Binder variants against a bacterial corrinoid adenosyltransferase

Target sequence: MVTWRTGSGDRGMTDLLGRRRVSKSDAIIEALGDVDEATSHIGLARAAVSWGGEWGPGVLEQVQRDLYGLMSELAMPPNHSQAHRLPTDRLEWLDQTLVDLKGRIAIPNEFVLPGSTVGGGHLDVARAVVRRAERAVVRVLEASADDPDLGYPTNPILSSYLNRLSLVLYFMARLQEAESGDPPRLASSQPS

Starting minibinder: MTIREYIEMQLGKEGKTLDQIDEIAQLIGLFYFVTGDAEGALALARKLLAAVKDNPKKMRRARRQLLHSFLPEEVKEEVKKIN

Co-folded model of the target and the binder:
């Protein structure tokens, strides 16, 4: 039996007649599992396939280190300090990485079909998983804004990083495909 | 189909879930990154906000997601002004 706990009131949770209760801790657990899955796919791409040098794998390794910090902040108990806040300069680094990617790859103005390489495929899976993780983190941040006394994560960089990362992973997949000599197919590529 | 055409098709459907709002906002950022078309990105952002204007929770969600997307500062400033 799950009962509504008082203290911060019954805002939002009791408005869902006939539904299972949804809590911020479920969203945190969901986000942690999603990020763990994403970094695993990123690691497979970094380790298992050809790259044209060390830049690509280096970007992926740094992303994995940033995601560890992000996971640490999400998992922090409510009564701990903010010692592990993901700082703005990690988001700035992602933005610079996107700029660098524009100089390394050509990108079609159409959706691509994932799977031209195993490494690219893993990166496209990681992108989708990061999108799911971002949604869970947004729910955490919204819950924290609605009830600041909960002491749960408040750092907007967490969701911004995941948002930007999904775009980075899209283009890292294209980079890996290009460096393998296996360019992507367009999702709607039927010659007339 | 181009990225923009896909976004516009999704915007034409009735009833947006929060997950669809997030996806559309991300795709607008992708559109901008691929094309560099700031005016096109703003037009798409306006359409998203208009599609959810009658639901304050969805409006707040859409604005947040657009402000977190890869969009130029001039587009983000316009997004902040829309009520």
């Amino acid at each position: 039996m799950v009962t509504w706990r008082t203290g911060s009131g019954d805002r939002g949770m009791t408005d869902l007649l006939g539904r299972r209760r949804v809590s911020k801790s479920d969203a945190i657990i969901e986000a942690l599992g999603d990020v763990d899955e994403a970094t695993s796919h990123i690691g497979l791409a970094r380790a298992a396939v050809s790259w044209g040098g060390e830049w690509g794998p280096g970007v992926l390794e740094q992303v994995q280190r940033d995601l560890y910090g992000l996971m640490s902040e999400l998992a922090m108990p409510p009564n701990h300090s903010q010692a592990h806040r993901l700082p703005t300069d990690r988001l700035e680094w992602l933005d610079q990485t996107l700029v660098d990617l524009k100089g390394r790859i050509a990108i079609p103005n159409e959706f691509v079909l994932p799977g031209s390489t195993v490494g690219g495929g893993h990166l496209d899976v990681a992108r989708a998983v990061v999108r799911r993780a971002e949604r869970a983190v947004v729910r955490v941040l919204e819950a924290s804004a609605d009830d600041p006394d909960l002491g749960y994560p408040t750092n907007p960089i967490l969701s911004s990083y995941l948002n930007r990362l999904s775009l980075v992973l899209y283009f890292m997949a294209r980079l890996q495909e290009a460096e393998s000599g296996d360019p992507p197919r367009l999702a709607s590529s039927q010659p007339s | 189909m181009t990225i923009r055409e896909y976004i516009e098709m999704q915007l034409g459907k009735e009833g947006k879930t929060l997950d669809q709002i997030d996806e559309i906002a991300q795709l607008i950022g992708l559109f901008y990154f691929v094309t560099g078309d700031a005016e096109g990105a703003l037009a798409l952002a306006r359409k998203l906000l208009a599609a959810v204007k009658d639901n304050p929770k969805k409006m707040r969600r859409a604005r947040r997601q657009l402000l977190h997307s890869f969009l130029p500062e001039e587009v983000k400033e316009e997004v902040k002004k829309i009520n």

Every structure and effect on binding here is computed from a predicted interface, not measured.

1. Q26F, R64E and F70L are applied to the starting design, the first reference. Binder Gln26 hydrogen-bonds to target Arg131, Asn163 and Ser166; Arg64 grazes target Val138 and Glu142; Phe70 rests on target Leu98, Arg164 and Leu167. The variant's predicted engagement with the target fades sharply. It has no reliable placement, so its contacts are unknown, though phenylalanine cannot reproduce glutamine's side-chain hydrogen bonds.

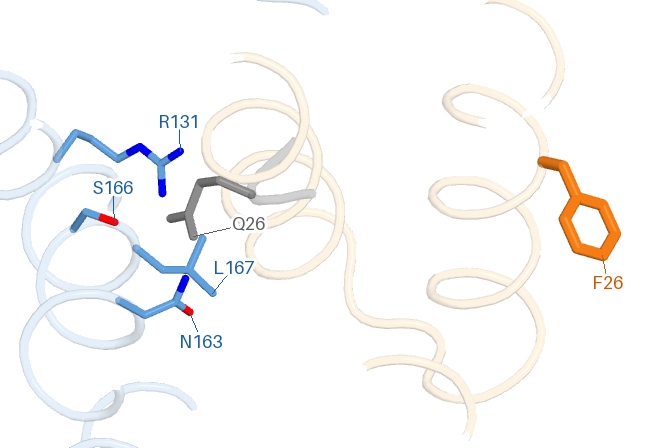
Q26F overlaid on the reference pose, with the old side chain gray, the new one orange, and target Arg131, Asn163, Ser166 and Leu167 blue. In every panel, a dashed line is a polar contact in that particular model; the discussion ignores those that don't recur across predictions.

2. L27K and R64K replace binder Leu27, which lies against target Phe111, and Arg64, at the edge of the interface. The swaps are predicted to leave the binder holding the target less tightly. The resulting pose is uncertain. Lysine may suit the aromatic neighbour poorly, but its effect cannot be separated from that of R64K.

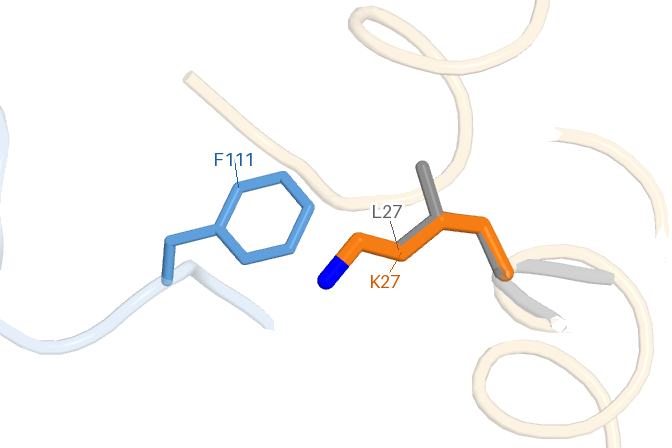
L27K overlaid on the reference pose beside target Phe111.

3. F33L alters a helix 2 residue that touches target Leu98, Lys102, Ile107 and Phe171. The computed verdict is stabilizing for binding, and this variant becomes the reference. Leu33 trades target Ile107 for Leu167 and keeps the backbone hydrogen bond to Lys102, while binder Leu30 loses target Phe171 and binder Phe70 loses target Leu167. A smaller hydrophobic side chain may fit this largely nonpolar patch more comfortably.

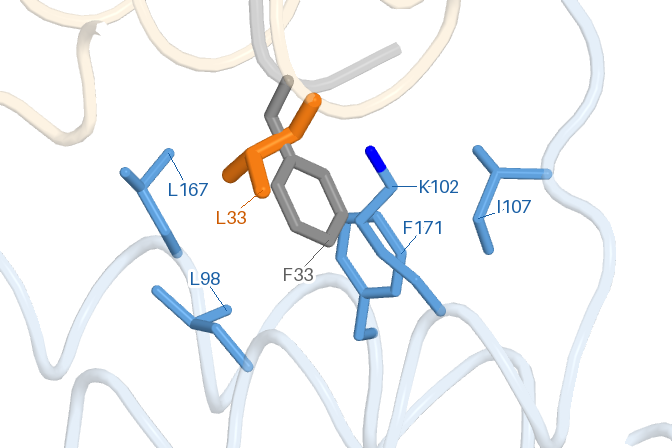
F33L among target Leu98, Lys102, Ile107, Leu167 and Phe171.

4. L27M changes only the binder leucine beside target Phe111. Against the reference, predicted binding is much weaker. No dependable pose emerges, so contacts cannot explain why such a conservative swap costs so much.

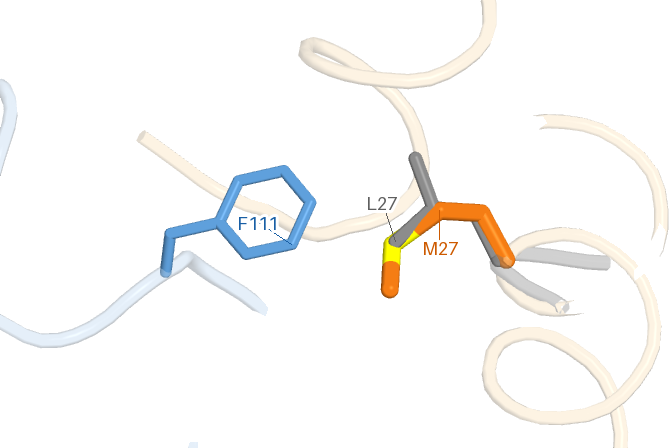
L27M superimposed on the reference pose next to target Phe111.

5. D19E, H68F and F70Q come together. Binder Asp19 forms a salt bridge with target Arg135, His68 hydrogen-bonds to target Ser160 and Arg164, and Phe70 touches target Asp95, Leu98 and Arg164. Modelled binding moves steeply downward from the reference. The binder cannot be placed with confidence, and any of the swaps could be responsible.

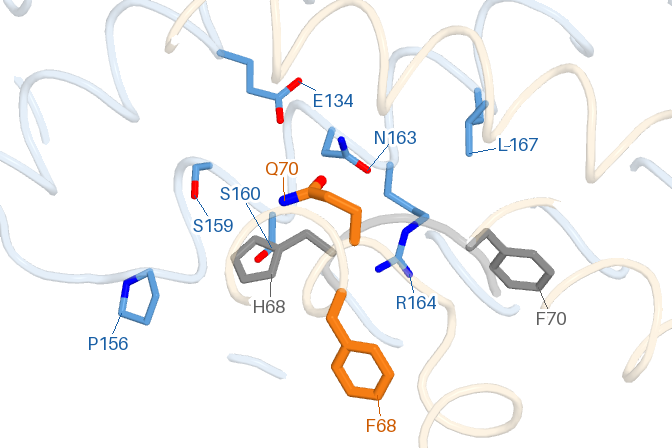
F70Q and H68F overlaid on the reference pose near target Pro156, Ser160, Arg164 and Leu167.

6. R61Q, Q65S and F70G all shorten binder side chains. Arg61 touches target Val138 and pairs with Glu142, Gln65 hydrogen-bonds to target Glu134, and Phe70 covers target Asp95, Leu98 and Arg164. The variant's engagement is predicted to fade. Gln61 finds no lasting partner, Ser65 and Gly70 only brush the target, and binder Leu33 stops packing against target Lys102. The shorter residues probably cannot reach far enough.

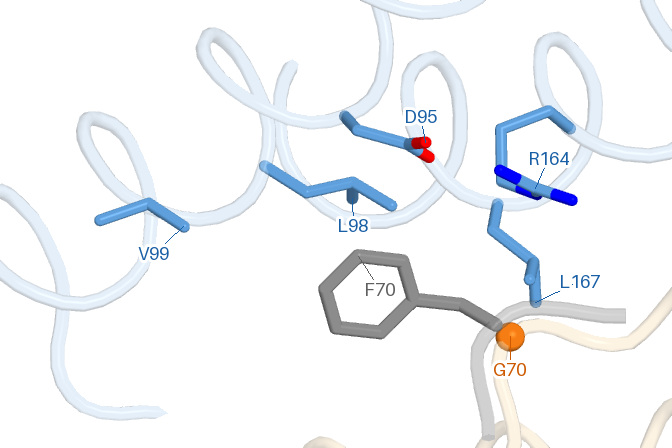
F70G with target Asp95, Leu98, Val99, Arg164 and Leu167.

7. L11A and L27D replace binder Leu11, in helix 1 with no stable target contact, and Leu27, beside target Phe111. The pair is expected to leave the binder attached far less tightly. There is no trustworthy pose to interpret. Ala11 might loosen the binder's own fold, or Asp27 might be unsuitable in this particular sequence.

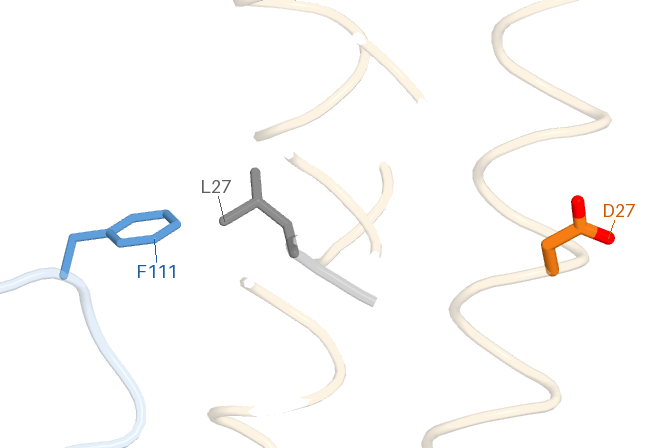
L27D laid over the reference pose beside target Phe111.

8. T2N and Q65N change binder Thr2, which leans on target Asn109, and Gln65, which hydrogen-bonds to target Glu134. The predicted verdict is strongly destabilizing for binding. The complex is poorly defined; one possibility is that asparagine, a carbon shorter than glutamine, cannot reach Glu134.

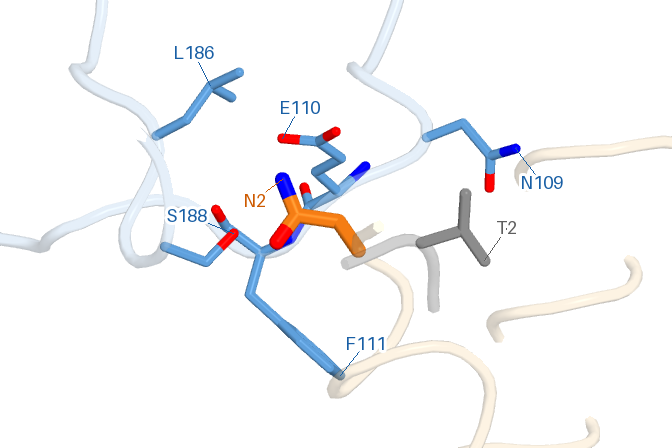
T2N overlaid on the reference pose near target Asn109, Glu110, Phe111 and Ser188.

9. F70D puts an acid in the binder loop where phenylalanine meets target Asp95, Leu98 and Arg164. Compared with the reference, computed binding is weaker. Asp70 sits against target Arg164 and Leu167, and binder Ser69 gains a backbone hydrogen bond to that arginine. Lost packing on target Leu98, or a negative charge near target Asp95, may outweigh the gain.

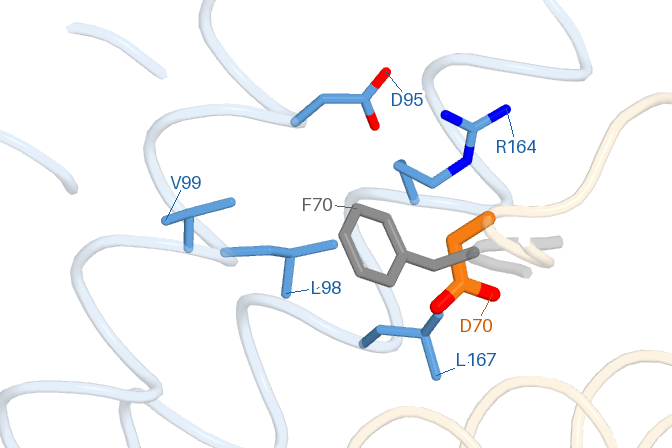
F70D with target Asp95, Leu98, Val99, Arg164 and Leu167.

10. Q26D and L30V lie a turn apart on binder helix 2. Gln26 touches target Arg131 and Leu167 and hydrogen-bonds to Ser166 and the Asn163 backbone; Leu30 contacts target Leu167 and Tyr170. In the model, binding falls far below the reference. No convincing pose results. Shortening both residues plausibly withdraws polar and nonpolar contacts from the middle of the interface.

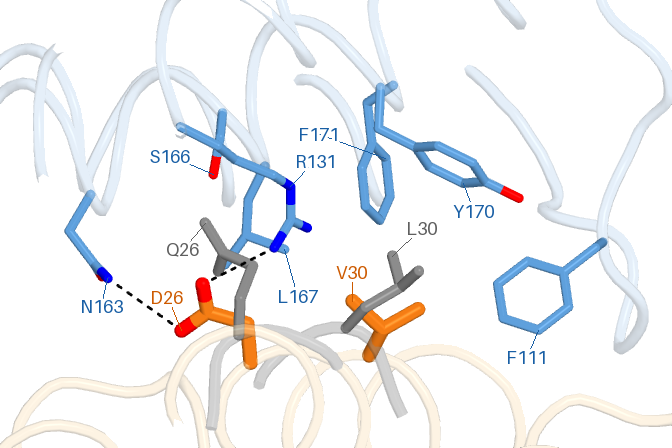
Q26D and L30V facing target Arg131, Asn163, Ser166, Leu167 and Tyr170.

11. D22S, L33A and R64M are combined. Binder Asp22 has a backbone hydrogen bond to target Arg131, Leu33 nestles among target Leu98, Lys102, Leu167 and Phe171, and Arg64 skims target Val138. Predicted engagement fades greatly. With the placement unresolved, the loss cannot be traced to any one swap.

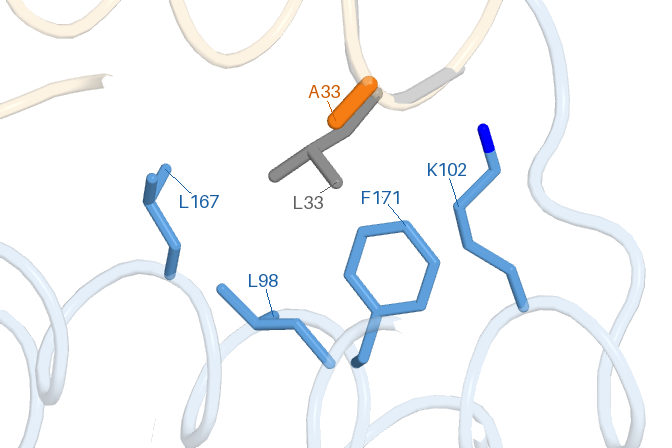
L33A overlaid on the reference pose among target Leu98, Lys102, Leu167 and Phe171.

12. G36D and F70N alter two binder loops. Gly36 has no persistent target contact, while Phe70 touches target Asp95, Leu98 and Arg164. The swaps are predicted to leave the binder holding much more tightly, and they join F33L in the reference. Asp36 forms a salt bridge with target Lys102, and Asn70 rests on target Arg164 and Leu167. Binder Ser69 gains a backbone hydrogen bond to target Arg164, and target Arg135 gains packing from binder Asp22 and a salt bridge from Glu23. Asn70 has the same contacts as Asp70 in variant 9, so the difference may lie in the Asp36 bridge, the neutral amide, or both.

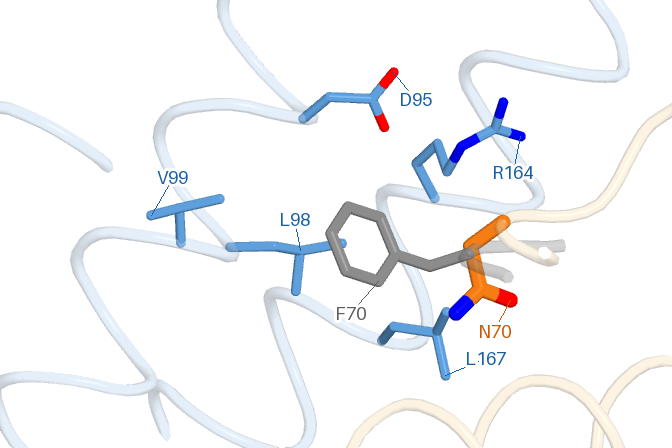
F70N with target Asp95, Leu98, Val99, Arg164 and Leu167.

13. M1H, I3V and H68Y span both ends of the binder. Met1 grazes target Asn109, Glu110 and Ser188; Ile3 lies along target Asn109, Glu110 and Phe111, with a backbone hydrogen bond to Asn109; His68 has a backbone hydrogen bond to target Arg164. The computed verdict is destabilizing for binding. Both backbone bonds persist and Tyr68 reaches target Pro156, but Val3 packs only against Phe111. Binder Gln26 and Leu30 gain contacts while Asp22 and Glu23 lose some. Reduced coverage of the target loop is a plausible cause.

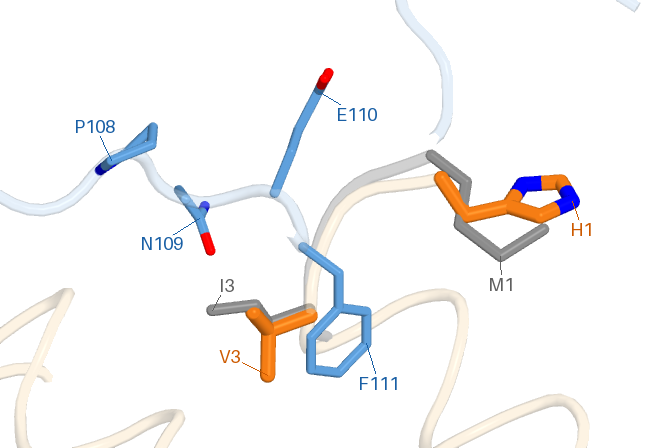
I3V and M1H beside target Pro108, Asn109, Glu110 and Phe111.

14. M1R and I3S replace the same loosely held binder methionine and the isoleucine lying along the target loop. Relative to the reference, predicted binding is far weaker. Arg1 merely brushes target Ser188. Ser3 keeps target Phe111 but loses the other loop contacts, including the backbone bond, and polar contacts on binder helix 2 rearrange. This again suggests that position 3 needs hydrophobic bulk, although position 1 changes too.

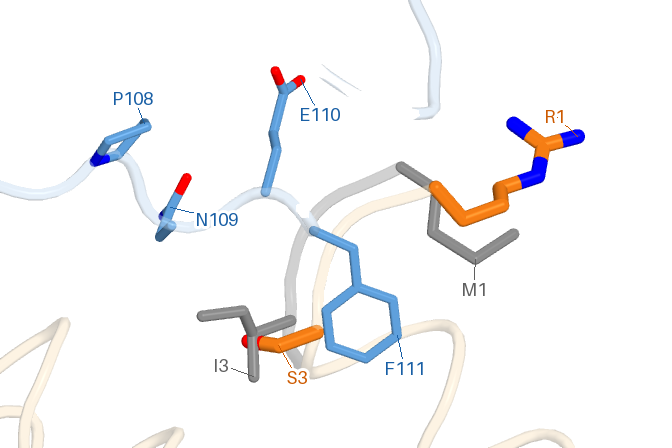
I3S and M1R beside target Pro108, Asn109, Glu110 and Phe111.

15. R4E, L27D and L33A come together. Binder Arg4 has no regular target partner, Leu27 touches target Phe111, and Leu33 touches target Leu98, Leu167 and Phe171. Modelled binding moves upward, and all three swaps enter the reference. Glu4 grazes target Asn109, Asp27 forms a salt bridge with target Arg131, and Ala33 retains target Leu167 and Phe171, with a backbone hydrogen bond to Lys102. Binder Asp19 gains a bridge to target Arg139, while Asp22 and Glu23 give up their bonds to target Arg131. Acids may suit this arginine-rich surface. However, L27D and L33A also appear in variants 7 and 11, so their value probably depends on the surrounding sequence.

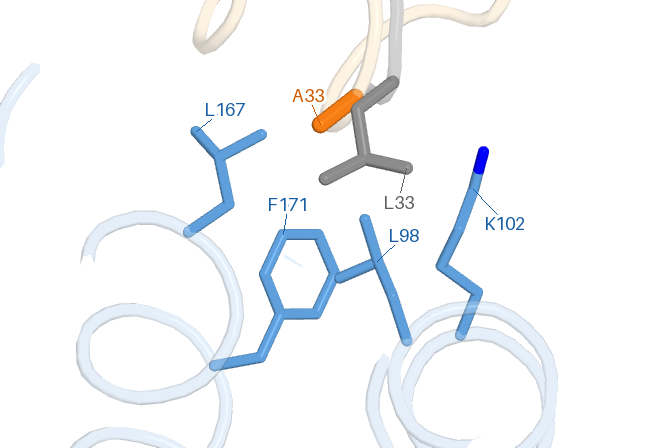
L33A among target Leu98, Lys102, Leu167 and Phe171.

16. F31Y adds a hydroxyl to a binder ring that only skims target Asn109. The variant's predicted engagement remains about steady, and the reference is unchanged. Tyr31 makes the same glancing contact, suggesting that the hydroxyl finds no useful partner.

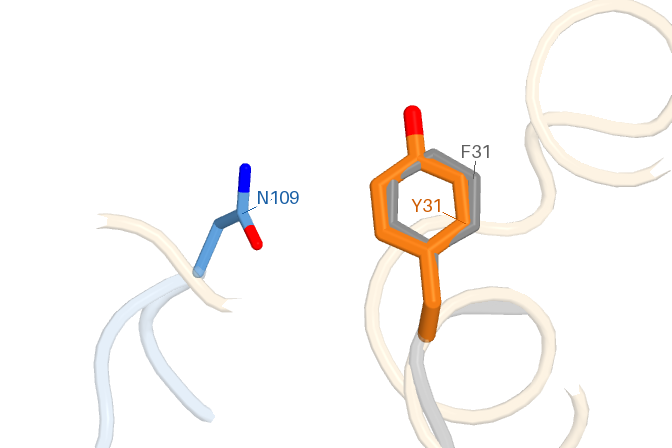
F31Y beside target Asn109.

17. I3R, G29I and A33M enlarge three binder residues. Ile3 contacts target Asn109, Glu110 and Phe111, Gly29 just reaches target Leu167, and Ala33 sits on target Leu167 and Phe171. The swaps are expected to leave the binder bound far less tightly. Yet Arg3 hydrogen-bonds to target Tyr170 and the loop backbone, Ile29 packs against target Leu167, and Met33 adds packing on target Leu98 and Lys102. Losing position 3's contact with Phe111, burying a charge or crowding helix 2 could each outweigh these additions.

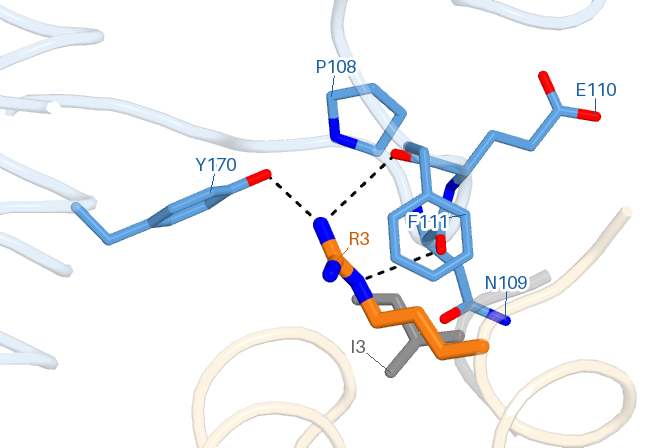
I3R with target Pro108, Asn109, Glu110, Phe111 and Tyr170.

18. L66Y changes a residue in binder helix 4 with no sustained target contact. The computed verdict is roughly neutral for binding, and the swap is not kept. Tyr66 also stays off the target. Gains at binder Gln26 and His68 may offset packing lost at Asp19 and Asn70.

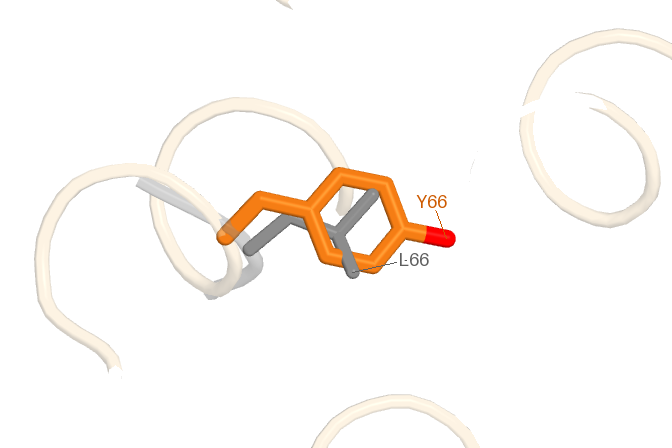
L66Y, with no target residue near enough to be drawn.

The best design is variant 15, which differs from the start by R4E, L27D, F33A, G36D and F70N. It is predicted to bind far better than the start, with a confidently modelled interface.

Final sequence: MTIEEYIEMQLGKEGKTLDQIDEIAQDIGLFYAVTDDAEGALALARKLLAAVKDNPKKMRRARRQLLHSNLPEEVKEEVKKIN

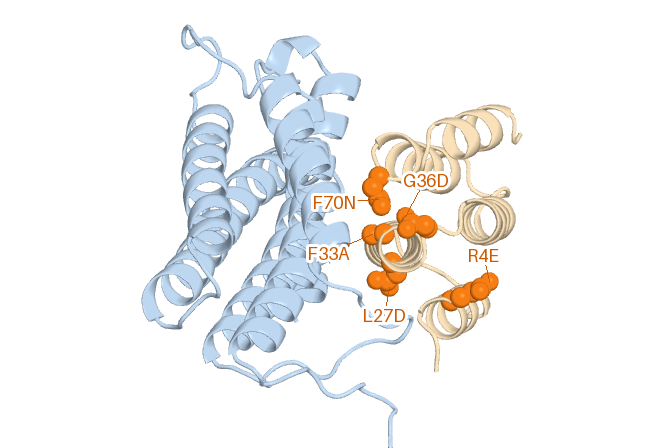
The final complex, with the target pale blue, the binder pale orange and side chains that differ from the start as orange spheres.

The predictions favor a binder whose helix 2 is acidic at one end and nonpolar at the other. Binder Asp19, Glu23 and Asp27 pair with target Arg139, Arg135 and Arg131 respectively, while binder Gln26 hydrogen-bonds to target Glu134 and the Arg131 backbone. Further along, binder Leu30, Ala33 and Val34 cover target Ile107, Leu167, Tyr170 and Phe171. At binder position 33, leucine is preferred to phenylalanine, and alanine serves in the final combination. Just past the helix, binder Asp36 complements target Lys102.

On the flanks, the predictions favor a substantial hydrophobic residue at binder position 3, where isoleucine joins Tyr6 against target Phe111. Long polar side chains appear to suit helix 4, with binder Arg61 reaching target Glu142 and binder Gln65 reaching target Glu134. A neutral amide at binder position 70 fits beside target Arg164 and Leu167, at least when accompanied by Asp36.

The predictions argue against shortening binder positions 3, 26, 30, 61 and 65, or enlarging 3, 29 and 33 together, though this evidence comes from combined swaps. L27M and F70D each lower predicted binding on their own, while tyrosine at binder position 31 or 66 makes little difference.